User: How does a nanobody grip a site that combines an exposed strand, which needs hydrogen-bond partners, with a greasy patch on a helix? The target is the Gnk2-homologous domain of Arabidopsis thaliana cysteine-rich repeat secretory protein 1.

Target: TYLLSYCYTSGNYTPNSSYKSNLDTLISVLDSQSSNKGFYSYASGSSPTTTVYGSYLCRGDISSSTCETCISRASKNVFIWCPVQKEAIIWYEECFLRYSSRKI

Starting nanobody: EVQLVESGGGLVQPGRSLTLSCAASGFTVSTTTMGWYRQAPGKQRELVAAINNYLTYDADSVKGRFTISRDNAKNSIYLQMNSLRPEDTALYYCARQEFDGNISRLVWGQGTQVTVSS

Here is the predicted structure of the unmutated complex.
Amino acid sequence: TYLLSYCYTSGNYTPNSSYKSNLDTLISVLDSQSSNKGFYSYASGSSPTTTVYGSYLCRGDISSSTCETCISRASKNVFIWCPVQKEAIIWYEECFLRYSSRKI
Amino acid sequence: EVQLVESGGGLVQPGRSLTLSCAASGFTVSTTTMGWYRQAPGKQRELVAAINNYLTYDADSVKGRFTISRDNAKNSIYLQMNSLRPEDTALYYCARQEFDGNISRLVWGQGTQVTVSS
Repeated sequence: TYLLSYCYTSGNYTPNSSYKSNLDTLISVLDSQSSNKGFYSYASGSSPTTTVYGSYLCRGDISSSTCETCISRASKNVFIWCPVQKEAIIWYEECFLRYSSRKI
Repeated sequence: EVQLVESGGGLVQPGRSLTLSCAASGFTVSTTTMGWYRQAPGKQRELVAAINNYLTYDADSVKGRFTISRDNAKNSIYLQMNSLRPEDTALYYCARQEFDGNISRLVWGQGTQVTVSS
């Protein structure tokens, strides 16, 4: 169940930018790990100005399939609620997913 | 006062179409993300479609059949629902993103019932 999101409204990326491309890659990598791991972090990009850092965490008392479902949903919905922000967090009862332009 | 008033629900046969409307007051629909959720009996509320200045979204279960749109002059959003199926039967809610600083939450309308059956 969705709880809330944080969208850093003072820092936006441009659609079709290298940052967005790296963010898409980051989200894809996080989603791919959720079937096997309850926590994962990753950095996408090679330039200080375009690298995106992110992680997810599932609650320790849920099944791997519930974690996978939660992260898959979070991966899609983070862009609905924070469509252009360089930093965002999305929270569900079961998990959260976050990304940032700064190392976390 | 913020209000969201849904309309356009009803009983329809499978394969037919409906258009849902959500009239907004107390805010401008173009300033935030708006969406349509639905809740079938015994299920959790699920996002069906969303719209903002950057994108539109539709859930995989309705892709190609439902289209969200926005009319800024009427301060309203719509859900065009084509090729309706019995599994689309649900209470449909209009939703608005509301910010308190950087934190966002949803504000809900009262809902409009859509029933698809022969």

Advisor: The binder's CDR3 pairs with the backbone of target Ser5 and Cys7, while its loops and framework surround target Ile80 and Trp81. Numbering is sequential along each chain, with no antibody scheme. All structures here are modeled, so every effect on binding is a prediction, not a measurement.

User: Binder Ser104 pairs with the backbone of target Ser5. What does S104G do?

Advisor: It is predicted to be neutral and is not kept. Glycine preserves the pairing, which needs no side chain, and adds a backbone hydrogen bond to target Tyr2. Binder Gln97 gains a bond to target Ser5, while binder Asn102 loses contact with target Tyr6.

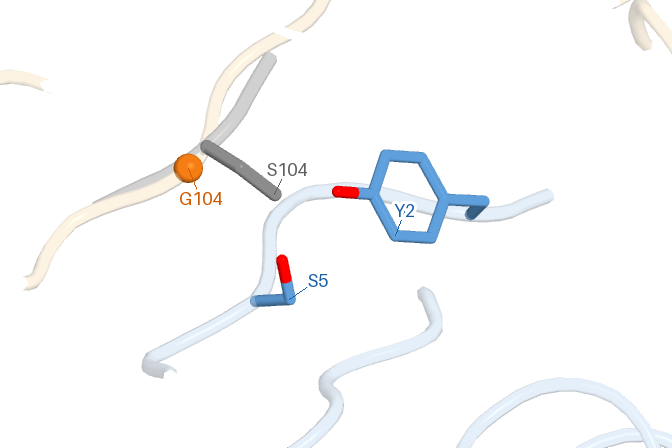
S104G is shown with the old side chain gray, the new residue orange, and target Tyr2 and Ser5 blue. The close-ups each come from a single predicted structure, whose polar contacts are dashed; a bond that most other predictions lack is treated as absent in the text.

User: What about Y54S? Binder Tyr54 rests against target Pro83 and Val84.

Advisor: This variant is predicted to bind worse and has no reliable placement. Serine is probably too small and polar to cover that nonpolar loop.

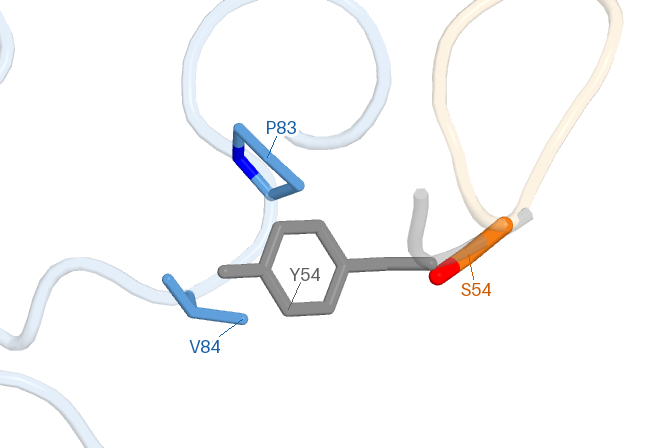
Y54S is shown with target Pro83 and Val84.

User: Binder Thr33 touches target Trp81 and hydrogen-bonds to the backbone of target Ile80. How does T33M fare?

Advisor: Predicted affinity decreases sharply, and the binding mode becomes uncertain. Methionine lacks the hydroxyl and may be too long for this space.

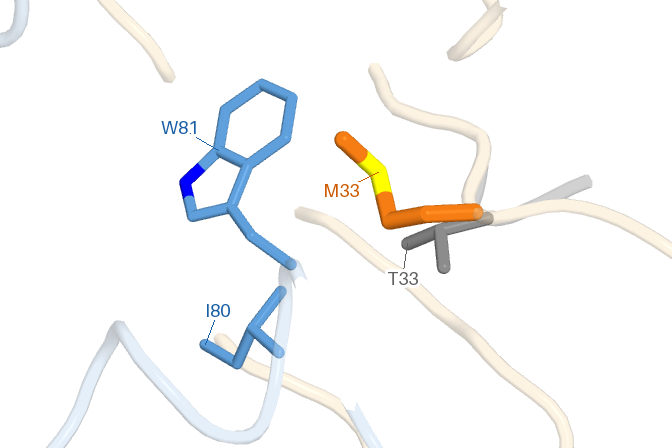
T33M is shown with target Ile80 and Trp81.

User: And Q97E/S104G? Binder Gln97 lies against target Trp81 and bonds to its backbone, while Ser104 pairs with the target strand.

Advisor: The pair is computed to be highly unfavorable, with no trustworthy pose. Since S104G alone is neutral, Q97E is the likely cause. Glutamate cannot donate a hydrogen bond to a backbone carbonyl as glutamine can.

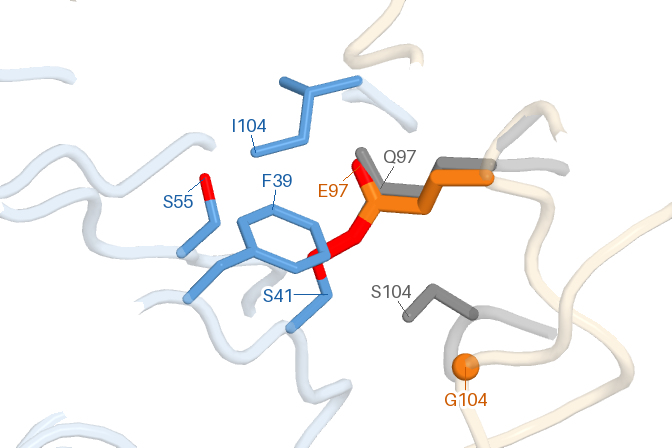
Q97E/S104G is shown with the old binder laid onto the new pose, near target Phe39, Ser41, Ser55 and Ile104.

User: Y54W/S104F puts larger side chains at the contacts with target Pro83, Val84 and Ser5. What happens?

Advisor: It is predicted to be very harmful, and the binder has no dependable position. Either ring might crowd the interface, but their effects cannot be separated.

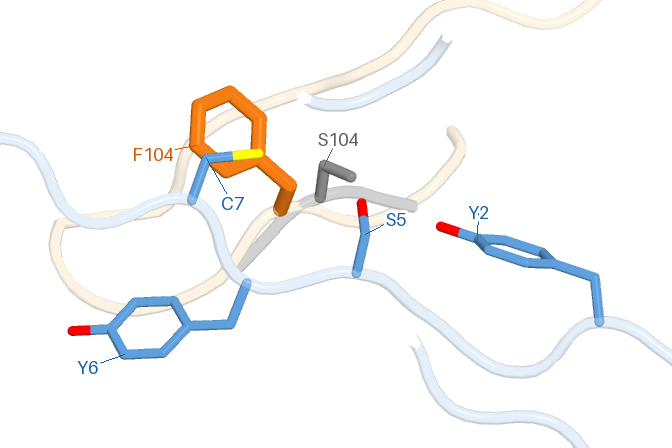
S104F is shown with target Tyr2, Ser5, Tyr6 and Cys7.

User: How about Y54L/S104Q at those same contacts?

Advisor: This variant is predicted to bind far worse, leaving its contacts uncertain. Leucine may fail to replace tyrosine's flat ring against the target loop, though Gln104 could contribute.

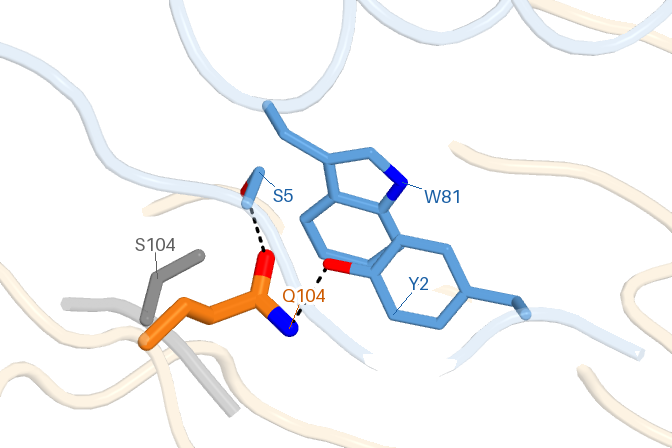
S104Q is shown with target Tyr2, Ser5 and Trp81.

User: Binder Thr32, in CDR1, makes no consistent target contact. What does T32S do?

Advisor: It is predicted to be deleterious here, with no well-defined pose. The contacts do not explain why.

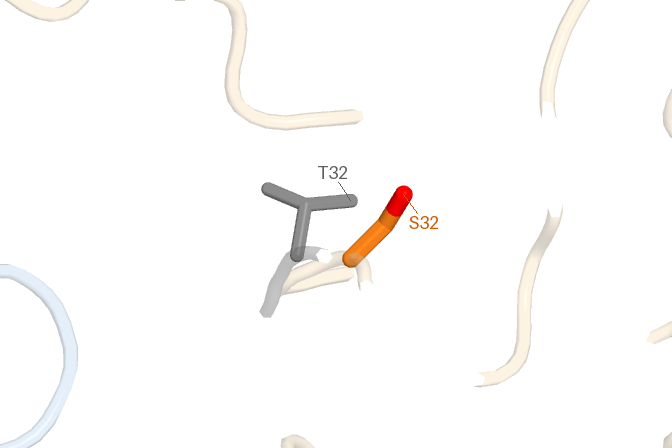
T32S is shown with no target residue close enough to draw.

User: What about Y57I/S104Q? Binder Tyr57 touches target Ile80, and binder Ser104 pairs with target Ser5.

Advisor: The combination is predicted to be harmless but no better, so the start remains the best design so far. Ile57 contacts target Lys76 and Ile80. Gln104 keeps the pairing, adds a bond to the backbone of target Ser5 and reaches target Trp81. Elsewhere, binder Arg45 bonds to target Thr1, but binder Asn102 loses its hold on target Tyr6 and Thr9. The gains and losses may cancel.

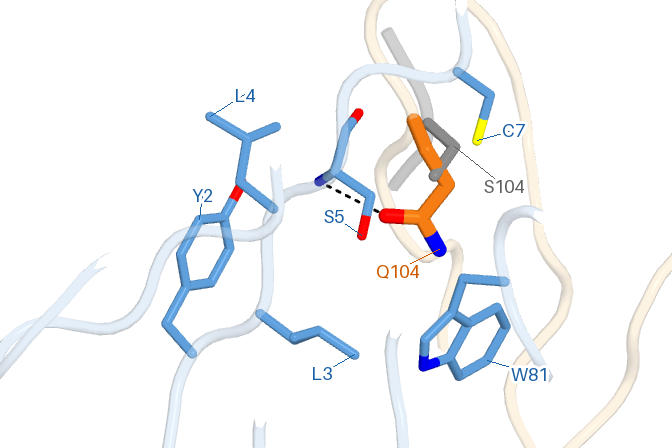
S104Q is shown among target residues including Tyr2, Ser5 and Trp81.

User: Binder Leu55, in CDR2, only grazes target Phe79. What about changing it along with the strand-pairing serine, in L55I/S104G?

Advisor: Predicted affinity increases, and both mutations carry forward. Ile55 sits against target Phe79 and Ile80, while binder Gly104 and Gln97 again gain bonds to target Tyr2 and Ser5, respectively. Because S104G alone is neutral, isoleucine's fit against the helix probably supplies the gain, perhaps with help from glycine.

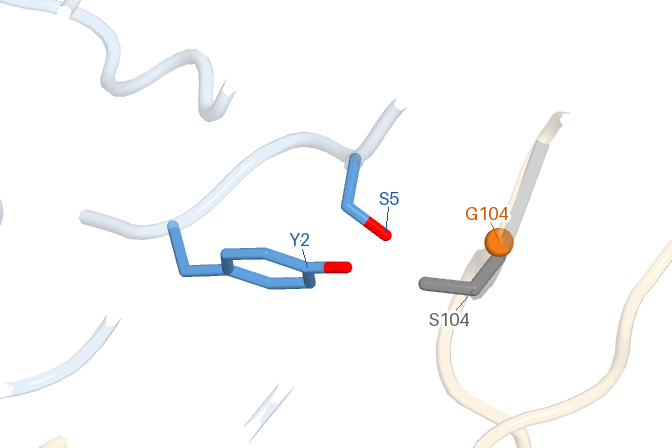
S104G is shown with target Tyr2 and Ser5.

User: D58E/E98R changes binder Asp58 in CDR2 and Glu98 in CDR3, neither in lasting contact with the target. Does it matter?

Advisor: It is predicted to be slightly helpful and becomes the best design so far. Neither new residue makes a stable target contact, so the reason is unclear and neither earns individual credit.

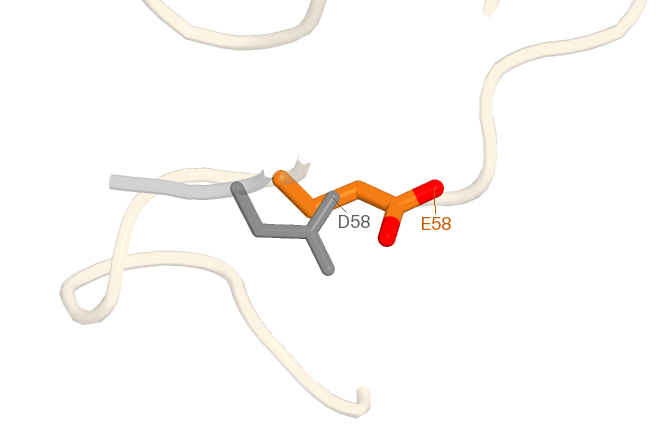
D58E is shown with no target residue within drawing distance.

User: Binder Thr32 still has no regular target partner. How does T32S fare in this background?

Advisor: Here it is predicted to be slightly beneficial, and it is kept. Ser32 gains no partner, and binder Thr33 loses its bond to target Ile80, so contacts do not account for the gain. The reversal suggests that its effect depends on the surrounding sequence or reflects uncertainty in the predictions.

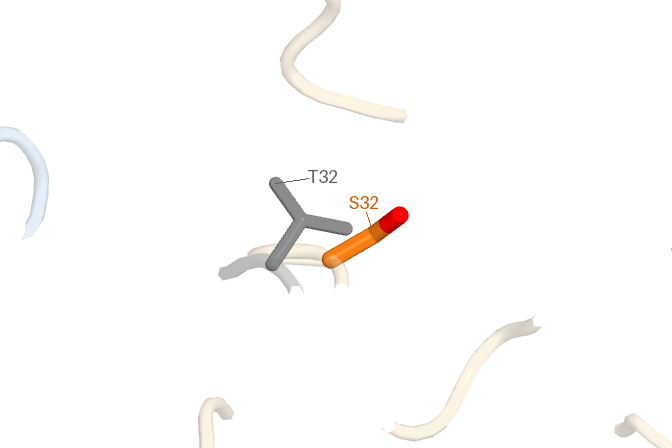
T32S is shown without any nearby target residue.

User: What about Q97W/L106W? Binder Gln97 now bonds to target Ser5 and Trp81, and binder Leu106 touches target Tyr2 and Trp81.

Advisor: Predicted affinity decreases greatly, and no convincing pose emerges. Two bulky rings may overfill the space around target Trp81, and the glutamine amide is also lost.

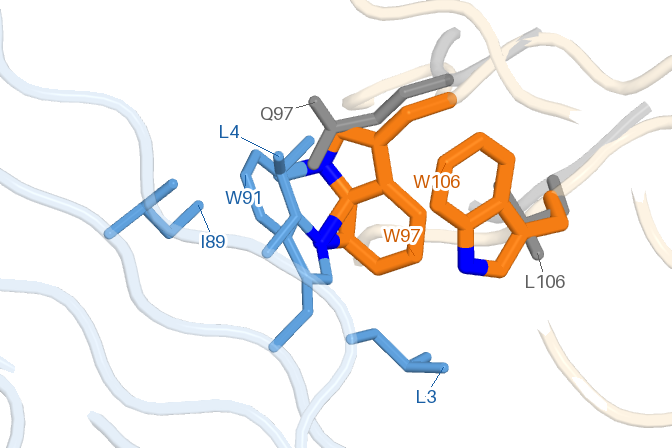
Q97W/L106W is shown with the old binder laid onto the new pose, near target Leu3, Leu4, Ile89 and Trp91.

User: Binder Asp100, in CDR3, has no persistent target contact. What does D100R do?

Advisor: The variant is predicted to bind better and becomes the best design so far. Arg100 has no persistent contact either. An effect on loop shape or longer-range electrostatics is possible, but the contacts cannot say.

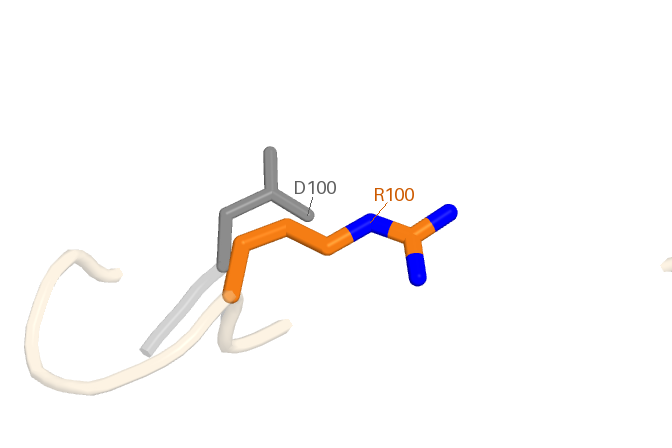
D100R is shown with no target residue near enough to include.

User: Q97W/I103T replaces the glutamine bridging target Ser5 and Trp81, plus binder Ile103, which lies on target Leu4 and Tyr6. What is the result?

Advisor: It is predicted to be strongly deleterious, without a credible placement. Losing the amide's bonds, shrinking the nonpolar cover on the strand, or both could be responsible.

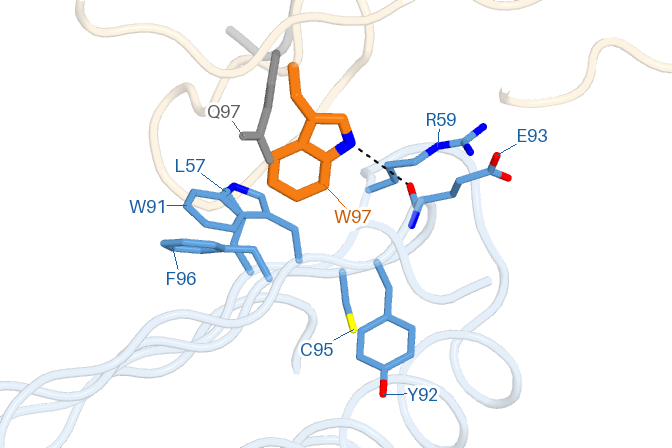
Q97W is shown with the old binder laid onto the new pose, near target residues including Trp91, Tyr92 and Glu93.

User: And Q97N alone, at that same bridge?

Advisor: It is computed to be very unfavorable, with an unresolved binding mode. Asparagine keeps the amide but is one carbon shorter, which suggests that reach matters as well as chemistry.

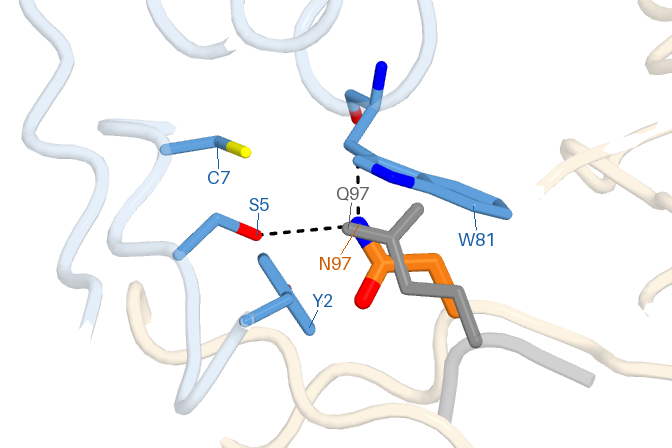
Q97N is shown with target Tyr2, Ser5, Cys7 and Trp81.

User: What about N102L/R105F? Binder Asn102 lies along target Tyr6, Cys7 and Tyr8 and bonds to Cys7 and Thr9. Binder Arg105 just brushes target Leu4.

Advisor: This variant is predicted to bind much worse, and its pose is unreliable. Leucine cannot make asparagine's side-chain hydrogen bonds, a plausible cause, although R105F may share the blame.

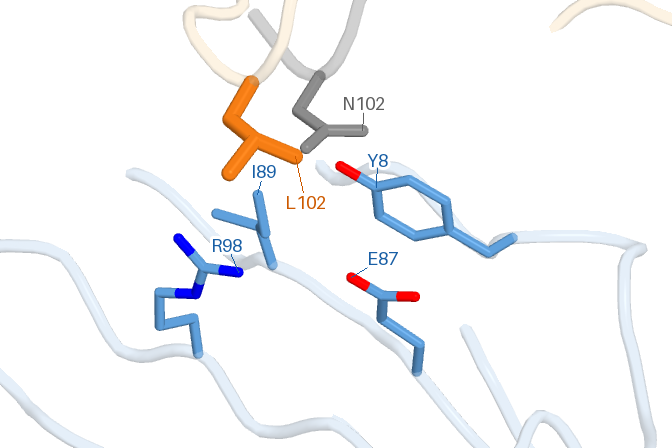
N102L is shown with the old binder laid onto the new pose, near target Tyr8, Glu87, Ile89 and Arg98.

User: Which design comes out best overall?

Advisor: It carries T32S/L55I/D58E/E98R/D100R/S104G and is predicted to bind far better than the start, with moderate confidence in its modeled interface.

Final design: EVQLVESGGGLVQPGRSLTLSCAASGFTVSTSTMGWYRQAPGKQRELVAAINNYITYEADSVKGRFTISRDNAKNSIYLQMNSLRPEDTALYYCARQRFRGNIGRLVWGQGTQVTVSS

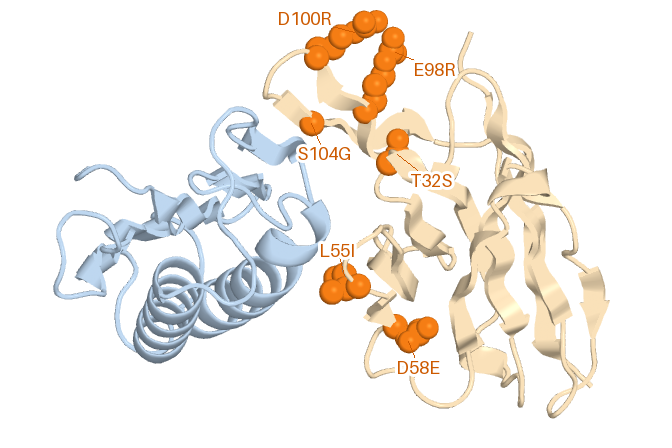
The final complex is shown with the target pale blue, the binder pale orange, and side chains that differ from the start as orange spheres.

User: What does this target want from a binder?

Advisor: Along the target strand, the predictions favor backbone pairing from binder Asn102 and Gly104, with a polar side chain at 102 and nonpolar cover from Phe99 and Ile103. Serine also pairs at 104. Binder Gln97 links that strand to target Trp81 and appears to need both its length and its neutral amide.

At the helix, they favor nonpolar packing, with binder Ile55 and Tyr57 on target Ile80, and binder Tyr37, Leu47, Leu106 and a compact Thr33 around target Trp81. Binder Asn52 bonds to the helix backbone, and binder Tyr54 covers target Pro83 and Val84. Arginine is favored at binder position 100 without a clear contact.

The predictions argue against shortening, charging or enlarging binder Gln97, lengthening Thr33, or giving up the Tyr54 ring. Replacing binder Asn102, Ile103 or Leu106 also looks risky, though that evidence comes only from paired mutations.